Editing a minibinder against ApaG

Our target is the protein ApaG from Alphaproteobacteria, with this sequence: MTTLPYEAETEGVVVRVRPTFLDDESSPTEHRFMWAYRVEIENRGTRTLQLVTRHWRITDRDGRVQEVNGAGVVGQQPILPPGGRFEYTSGAPLSAPSGLMQGIYRMTDEQGGYLDARIPLFALDSPYDQRAPS

We start from this 76-residue minibinder: MDEFVQFLLNMLKEFMADSPEKRRVIERIEQIQREGEITPDEMEEVMRLVVRVFKEHASPEARRRFFDELKRMRED

Folding the sequences together gives this model.
Amino acid sequence: MTTLPYEAETEGVVVRVRPTFLDDESSPTEHRFMWAYRVEIENRGTRTLQLVTRHWRITDRDGRVQEVNGAGVVGQQPILPPGGRFEYTSGAPLSAPSGLMQGIYRMTDEQGGYLDARIPLFALDSPYDQRAPS
Amino acid sequence: MDEFVQFLLNMLKEFMADSPEKRRVIERIEQIQREGEITPDEMEEVMRLVVRVFKEHASPEARRRFFDELKRMRED
Repeated sequence: MTTLPYEAETEGVVVRVRPTFLDDESSPTEHRFMWAYRVEIENRGTRTLQLVTRHWRITDRDGRVQEVNGAGVVGQQPILPPGGRFEYTSGAPLSAPSGLMQGIYRMTDEQGGYLDARIPLFALDSPYDQRAPS
Repeated sequence: MDEFVQFLLNMLKEFMADSPEKRRVIERIEQIQREGEITPDEMEEVMRLVVRVFKEHASPEARRRFFDELKRMRED
């Protein structure tokens, strides 16, 4: 099991993320930058939860903000019993060479309650980002 | 059914002219779909194949349309 670099926990639900810049699939001269991000969701709590919706905020280096709201992830609404895990990969296209992603997964339990599991804030970095750290 | 994979297939079919490269990518994706639920590693492969074939073999207009639709799909 590879440890993912970004992690957040909400009431026993752990969300981990690894972004990967896809250099060969990007076109920097056309301002097209592509990342994959792998997500791992683990339910360390005591309730069986189902992922119902995803809510993302994506902010690029040029200040553009995009909100993403949708049902499930990768066409699924996985059910996570206590100790359950789910992994998926999706893509992040940007018109800038870097950015940030963050958000939540809305999950429901068997009793009609819900939990908004935090997605860790993570960086979309690339070698084409020319700003030097201060 | 994987909605993101179906989206990628639709983009290929709608915005890219027929070619051996396009057909090879579609055949690989359909093979992956026939083998069951797509794994995270297979999703990355699919994304790389689709994005790369547009980058390397699509017209400039098709490349722009695909990238714009990919960004819109994230907004839905």

Every structure and binding effect here is computed rather than measured, and could be mistaken.

We begin in the binder's third helix with Met43Gln, and predicted binding to the target improves. Methionine rests against the target's Thr89. Glutamine keeps that contact, reaches Tyr88 as well, and hydrogen-bonds to the Thr89 backbone, while the binder's Phe4 comes to lie against the target's Ser90. Perhaps a long side chain with a polar tip suits a strand whose backbone is within reach. This variant becomes the incumbent, the best design so far and the base for further edits.

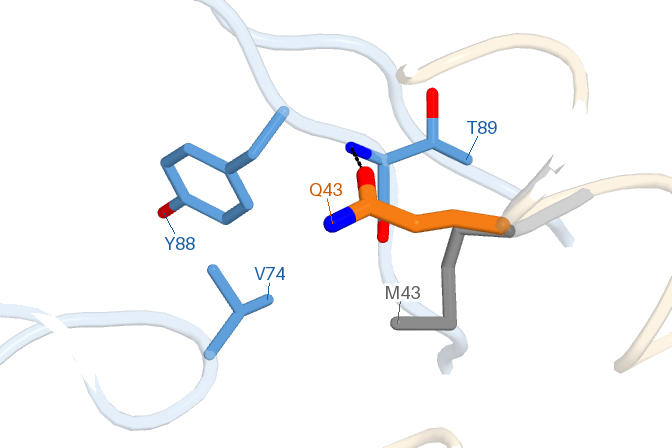
Met43Gln is shown near Val74, Tyr88 and Thr89, with the old side chain gray, the new one orange and these target residues blue. Throughout, dashed lines are the polar contacts of just the one model drawn; the discussion ignores those that don't recur across predictions.

Round two pairs Gln43Ile with Phe67Leu, in the fourth helix, and the model expects binding to fall sharply. It cannot place this binder with confidence, so we have only the old contacts to go on. Isoleucine cannot make glutamine's side-chain hydrogen bond, and leucine lacks the ring that lies against the target's Arg32, Pro93 and Leu94. This round cannot separate the two effects.

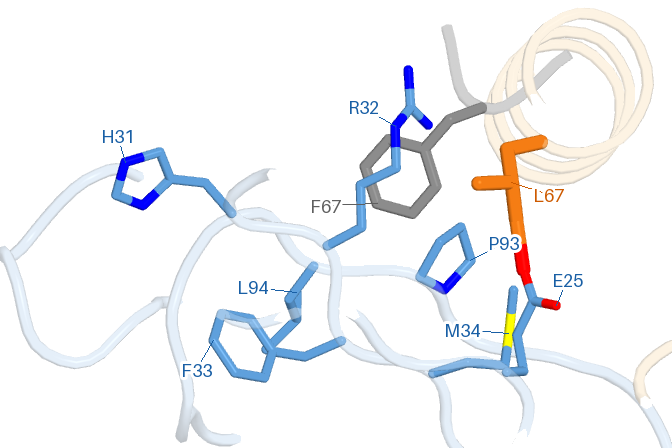
Phe67Leu is shown among the target's Arg32, Phe33, Met34, Pro93 and Leu94.

Next, Glu44Lys and Glu75Asp together make for a much worse predicted binder. The first edit reverses a charge in the third helix, beside the target's Ala36. The second shortens a residue in the binder's tail that only grazes the target's Arg54 and Gly70. No reliable complex emerges, and we cannot single out either edit.

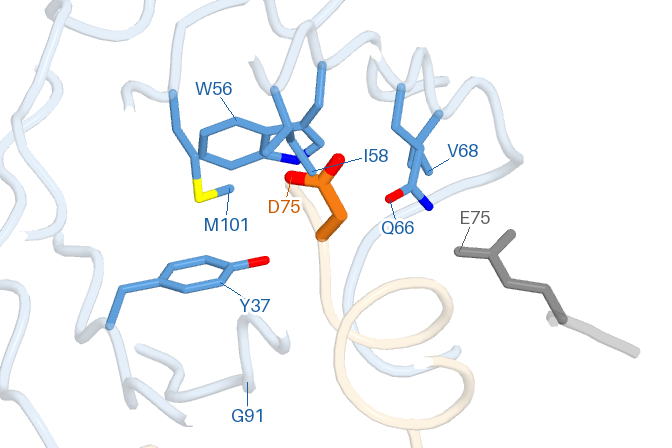
Glu75Asp, laid onto the incumbent's pose, appears with the target's Tyr37, Trp56, Ile58 and Val68.

After Lys71Arg, in the fourth helix, computed binding deteriorates badly. Yet arginine keeps the positive charge, leans on the target's Pro93 and hydrogen-bonds to Ser95, just as lysine does. The binder's Met47 even gains a contact with the target's Met34. The contacts do not explain this result.

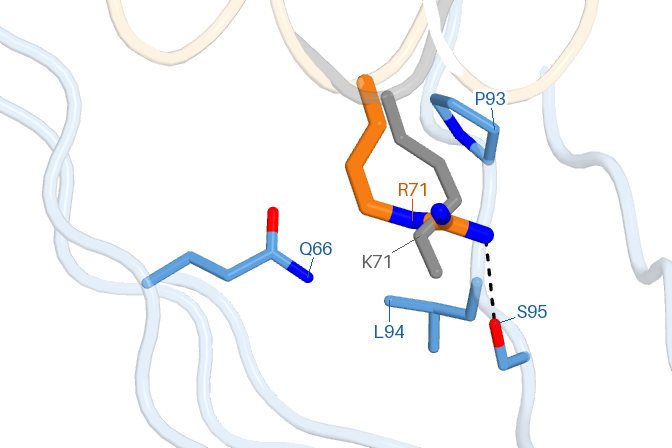
Lys71Arg is shown beside the target's Gln66, Pro93, Leu94 and Ser95.

Round five combines Arg48Tyr and Lys71Glu. Basically, the pair pushes predicted binding steeply downward. In the incumbent's third helix, Arg48 lies along the target's Leu22 and forms a salt bridge with Glu25, which neutral tyrosine cannot do. Glutamate at binder position 71 reverses the charge next to the target's Pro93 and Ser95. Either could matter, and the model offers no trustworthy arrangement to inspect.

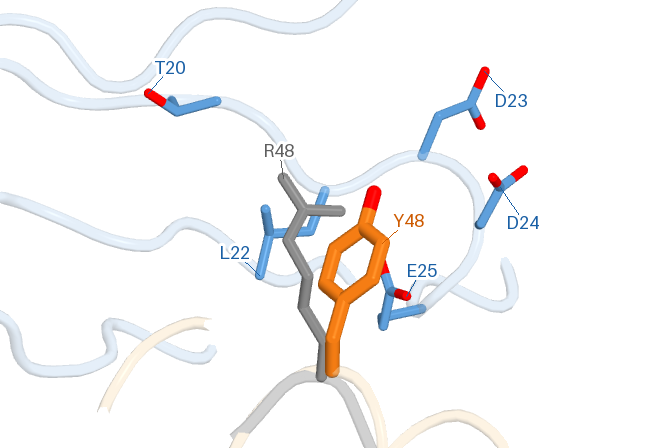
Arg48Tyr, overlaid on the incumbent's pose, appears with the target's Leu22, Asp24 and Glu25.

Under Gln43Arg, predicted binding to the target is roughly preserved. Arginine leaves the target's Tyr88 and Thr89 for Val74, and the binder's Phe4 loses touch with the target's Ser90. So the hydrogen bond to Thr89 seems dispensable when another long, polar side chain finds a different partner. With no clear gain, the incumbent keeps glutamine.

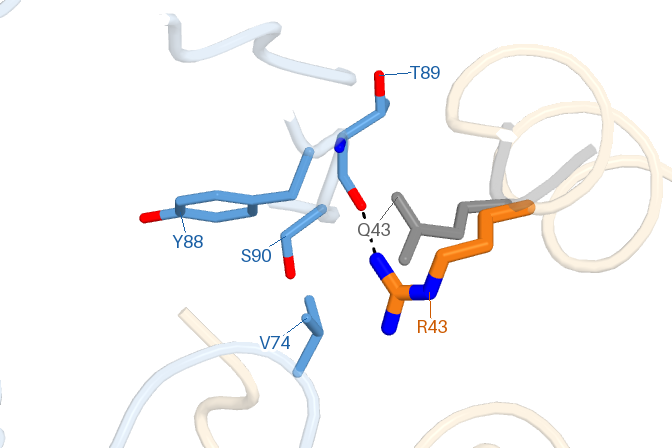
Gln43Arg is shown with the target's Val74, Tyr88, Thr89 and Ser90.

For Glu44Ile with Met47Gln, both in the third helix, the model expects binding to drop a long way. The original residues both touch the target's Ala36, and the methionine also covers Ser90 and Gly91. We are swapping a charge for a branched hydrocarbon, and a greasy side chain for an amide that may be costly to bury. The binder's placement becomes uncertain, and the cause could be either edit or both.

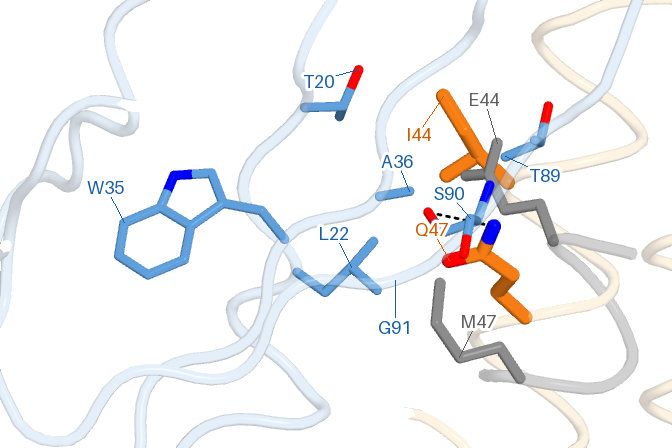
Glu44Ile and Met47Gln appear near the target's Leu22, Ala36, Ser90 and Gly91.

Glu44Val, on its own, makes for a far worse binder in the prediction. Again there is no dependable pose, but now a single position is responsible. Glutamate's contact with the target's Ala36 hardly explains so large an effect. Valine branches close to the backbone and is a poor helix former, but the lysine variant also fared badly, so the lost negative charge may be the common thread.

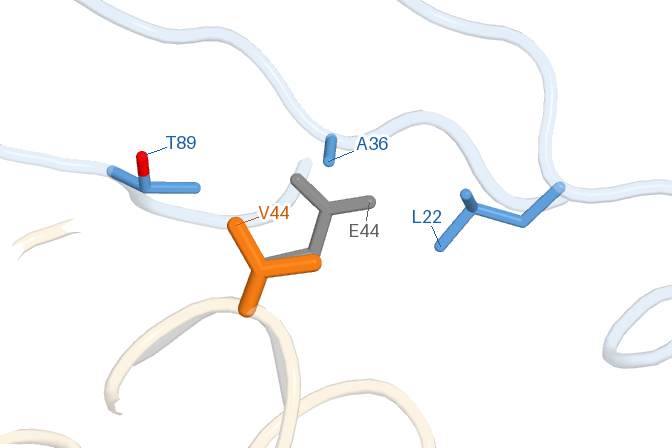
Glu44Val, laid onto the incumbent's pose, is shown with the target's Leu22, Ala36 and Thr89.

After Asp2Glu and Gln43Met, modelled binding deteriorates severely. The binder's Asp2, near the start of the chain, only brushes the target's Val74, while restoring methionine gives up glutamine's polar tip beside the target's Thr89. The model can no longer settle on a complex. Since the starting design also has that methionine, these contacts leave the size of the drop unexplained.

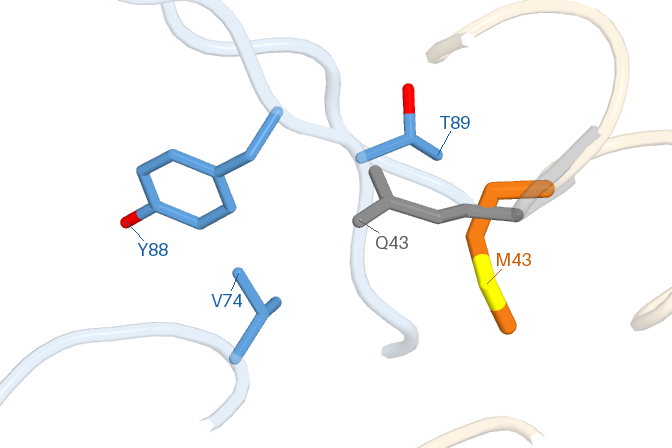
Gln43Met is shown beside the target's Val74, Tyr88 and Thr89.

Round ten takes Phe67Leu alone, and it pushes predicted binding far downward. The binder again has no convincing placement, so this edit could account for round two even without its partner. Leucine is hydrophobic too, which suggests that the target's patch around Arg32, Pro93 and Leu94 needs something more, probably the breadth and flat face of an aromatic ring.

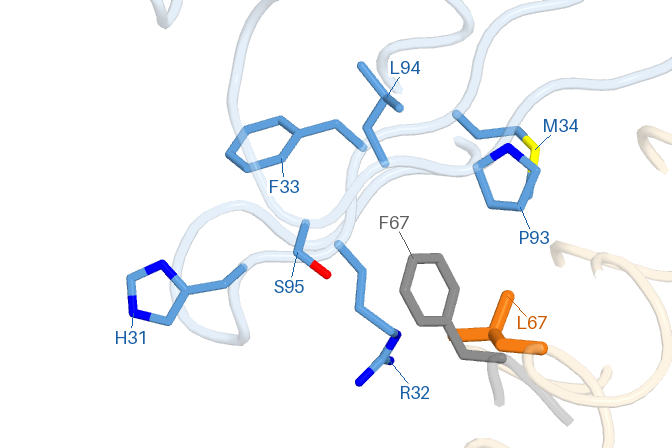
Phe67Leu appears with the target's Arg32, Met34, Pro93, Leu94 and Ser95.

Under Glu37Arg, binding is predicted to be about preserved. The glutamate sits in a binder loop and just skims the target's Gln76, and arginine finds no lasting partner. A charge reversal is presumably tolerated because this position lies at the rim of the interface. The incumbent stays.

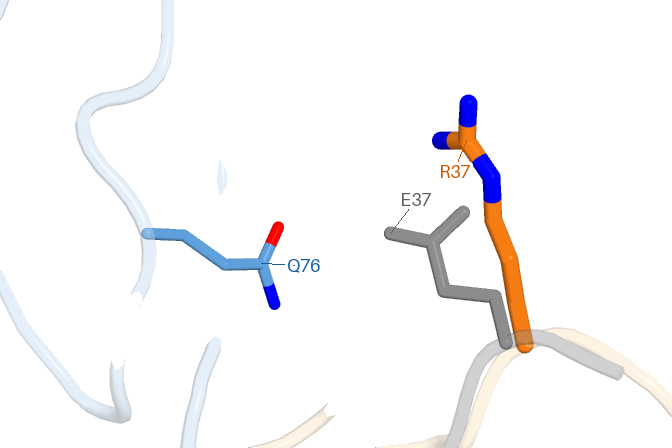
Glu37Arg is shown near the target's Gln76.

For Glu75Pro, the model expects binding to rise. Where glutamate scarcely reaches the target, proline nestles against its Ile58 and Val68, and the backbone at this position hydrogen-bonds to its Arg54. The binder's neighboring Asp76 joins in, hydrogen-bonding through its own backbone to the target's Tyr37, touching Val74 and bonding to that residue's backbone. Proline's rigid, nonpolar ring plausibly both suits this hydrophobic patch and steadies the tail. We carry it forward alongside Gln43.

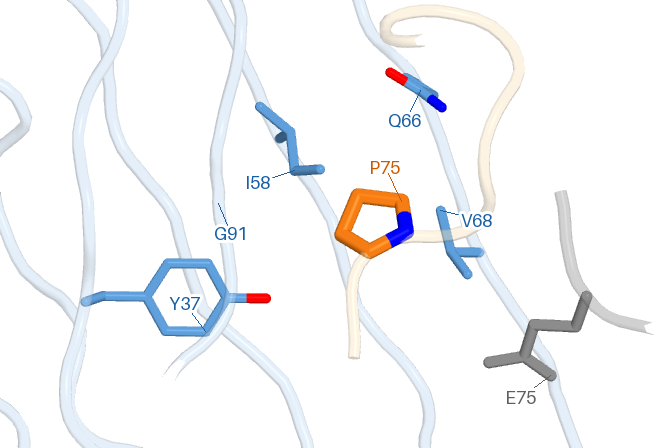
Glu75Pro, with the old binder laid onto the new pose, appears among the target's Tyr37, Ile58 and Val68.

Against the target, Phe67Ile makes for a much worse predicted binder. Isoleucine still touches the target's Arg32 but loses Pro93 and Leu94. The effect spreads: the binder's Val51 and Leu70 both leave the target's Met34, and Leu70 also leaves Pro93, although the binder's Met47 picks up the target's Leu22. As with leucine, a smaller aliphatic side chain seems unable to stand in for the ring.

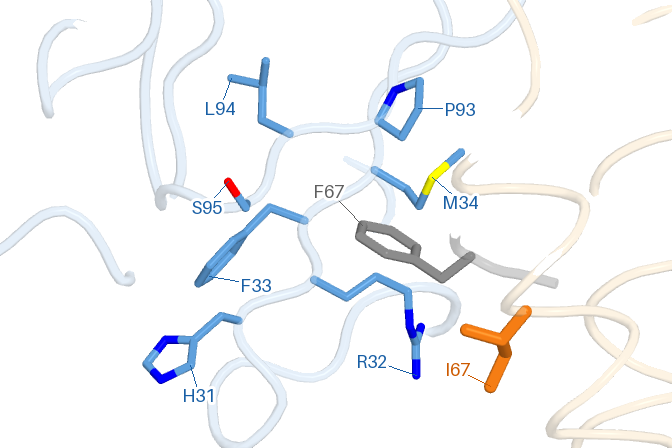
Phe67Ile is shown with the target's Arg32, Met34, Pro93 and Leu94.

After Arg52Lys and Lys55Tyr, in the third helix, computed binding deteriorates greatly. The binder's Arg52 forms salt bridges with the target's Asp24 and Glu25, whereas lysine there hardly reaches Glu25. The binder's Lys55 hydrogen-bonds to the target backbone at Asp24 and Ser26, whereas tyrosine simply rests on Ser27. The binder's Val51 also loses the target's Met34. Both edits remove polar links to this acidic stretch, so both may contribute.

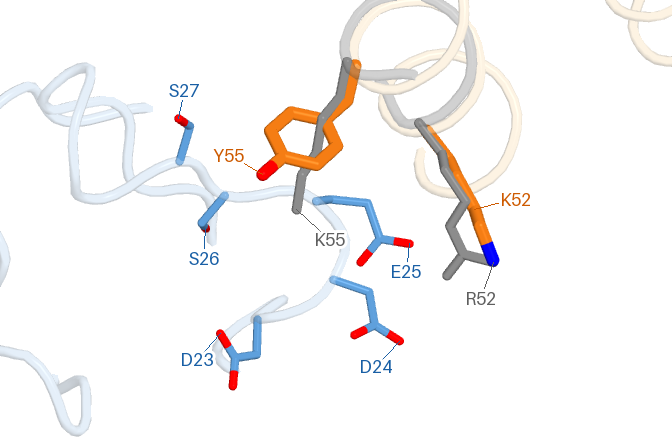
Arg52Lys and Lys55Tyr appear along the target's Asp24, Glu25, Ser26 and Ser27.

Now we take Pro40Tyr with Pro75Val. Basically, they push expected binding well downward, leaving no credible pose. The binder's Pro40, early in the third helix, fits against the target's Arg38, Glu87 and Tyr88, with a backbone hydrogen bond to Thr89, while its Pro75 sits on the target's Ile58 and Val68. Losing proline's compact shape or its stiffness at either site could be responsible.

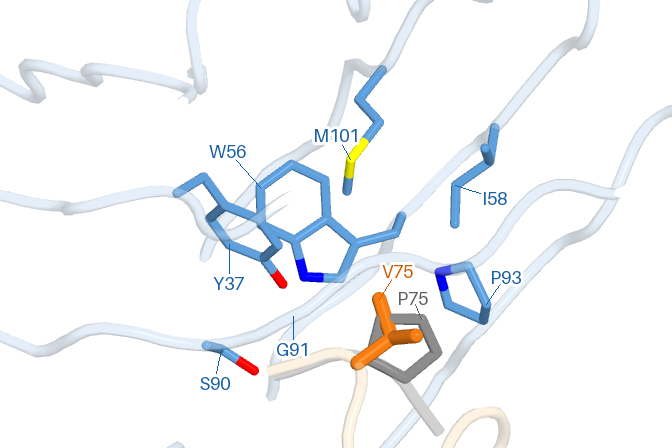
Pro75Val is shown among the target's Tyr37, Trp56, Ile58 and Met101.

Under Met47Leu and Phe67Trp together, predicted binding is improved. Leucine keeps the target's Ala36 and trades Ser90 and Gly91 for the hydrophobic Leu22 and Met34. Tryptophan keeps the target's Arg32 and Pro93, gives up Leu94 and extends to Phe33 and Met34. The new residues appear to take over Met34 from the binder's Val51 and Leu70, which lose it. This fits an aromatic preference at position 67, but the credit belongs to the pair, and both enter the incumbent.

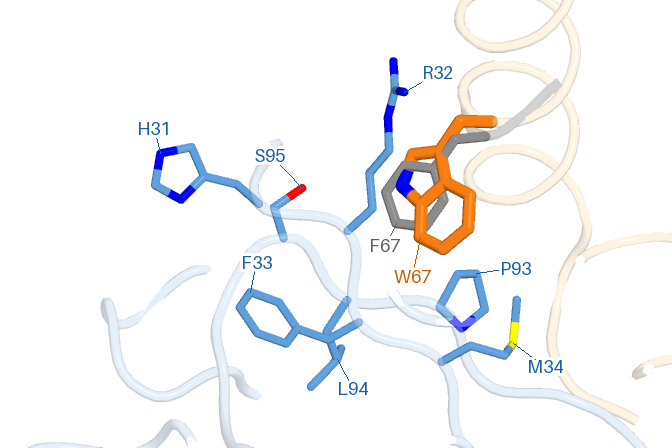
Phe67Trp appears with the target's Arg32, Phe33, Met34 and Pro93.

For Pro40Leu, the model expects binding to fall. Leucine keeps proline's contacts with the target's Arg38, Glu87, Tyr88 and Thr89. Elsewhere, though, the binder's Phe4, Gln43 and Leu47 lose the target's Val74, Tyr88 and Met34, respectively, while its Asp76 gains a contact with the target's Arg54. The bulkier residue may be shifting how the whole binder sits.

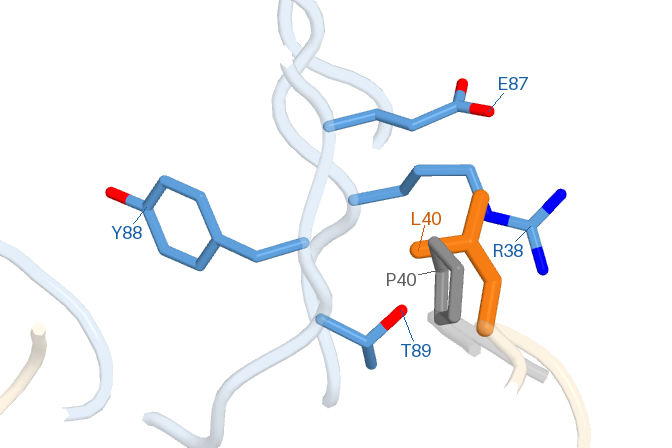
Pro40Leu is shown beside the target's Arg38, Glu87, Tyr88 and Thr89.

Arg74Trp, in the binder's tail, makes for an essentially unchanged binder in the model. Arginine sits near another positive charge, the target's Arg54. Tryptophan removes that pairing and lies against the target's Met34, Gly91 and Pro93, but the binder's Leu47 loses Met34. The gains and the loss may cancel, and the incumbent keeps arginine.

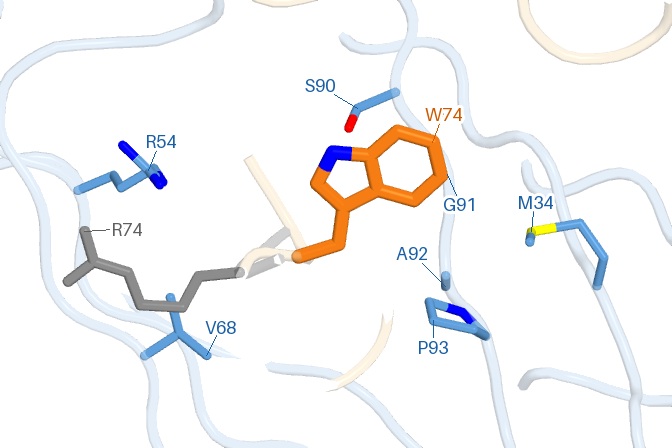
Arg74Trp appears among the target's Met34, Arg54, Gly91 and Pro93.

The best design overall carries Met43Gln, Met47Leu, Phe67Trp and Glu75Pro. It is predicted to bind far better than the start, with a confidently modelled interface, and its sequence is: MDEFVQFLLNMLKEFMADSPEKRRVIERIEQIQREGEITPDEQEEVLRLVVRVFKEHASPEARRRFWDELKRMRPD

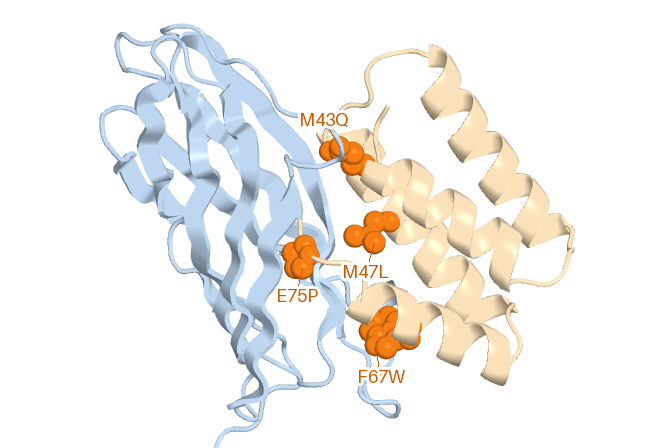
The final complex shows the target in pale blue and the binder in pale orange, with side chains that differ from the start as orange spheres.

So what does ApaG want from a binder? The predictions favor an interface carried by the third and fourth helices and the tail. They favor a large aromatic ring at binder position 67, against the target's Arg32 and Pro93, with the best result from tryptophan paired with Leu47 around the target's Met34. They favor proline at binder position 75, on the target's Ile58 and Val68, with Asp76 supplying hydrogen bonds beside it. Along the target strand from Glu87 to Thr89, they favor proline at binder position 40, and nearby a long polar side chain at 43, either glutamine or arginine.

The predictions also favor keeping the binder's Glu44, and keeping its Arg48, Arg52 and Lys55 facing the target's acidic Asp24 and Glu25, although those basic residues are tested only in paired edits. Binder positions 37 and 74 look more forgiving. What the predictions tell us to avoid is leucine or isoleucine at 67, valine at 44, extra bulk at 40, and arginine at 71, where even a swap that keeps the charge is computed to cost a great deal.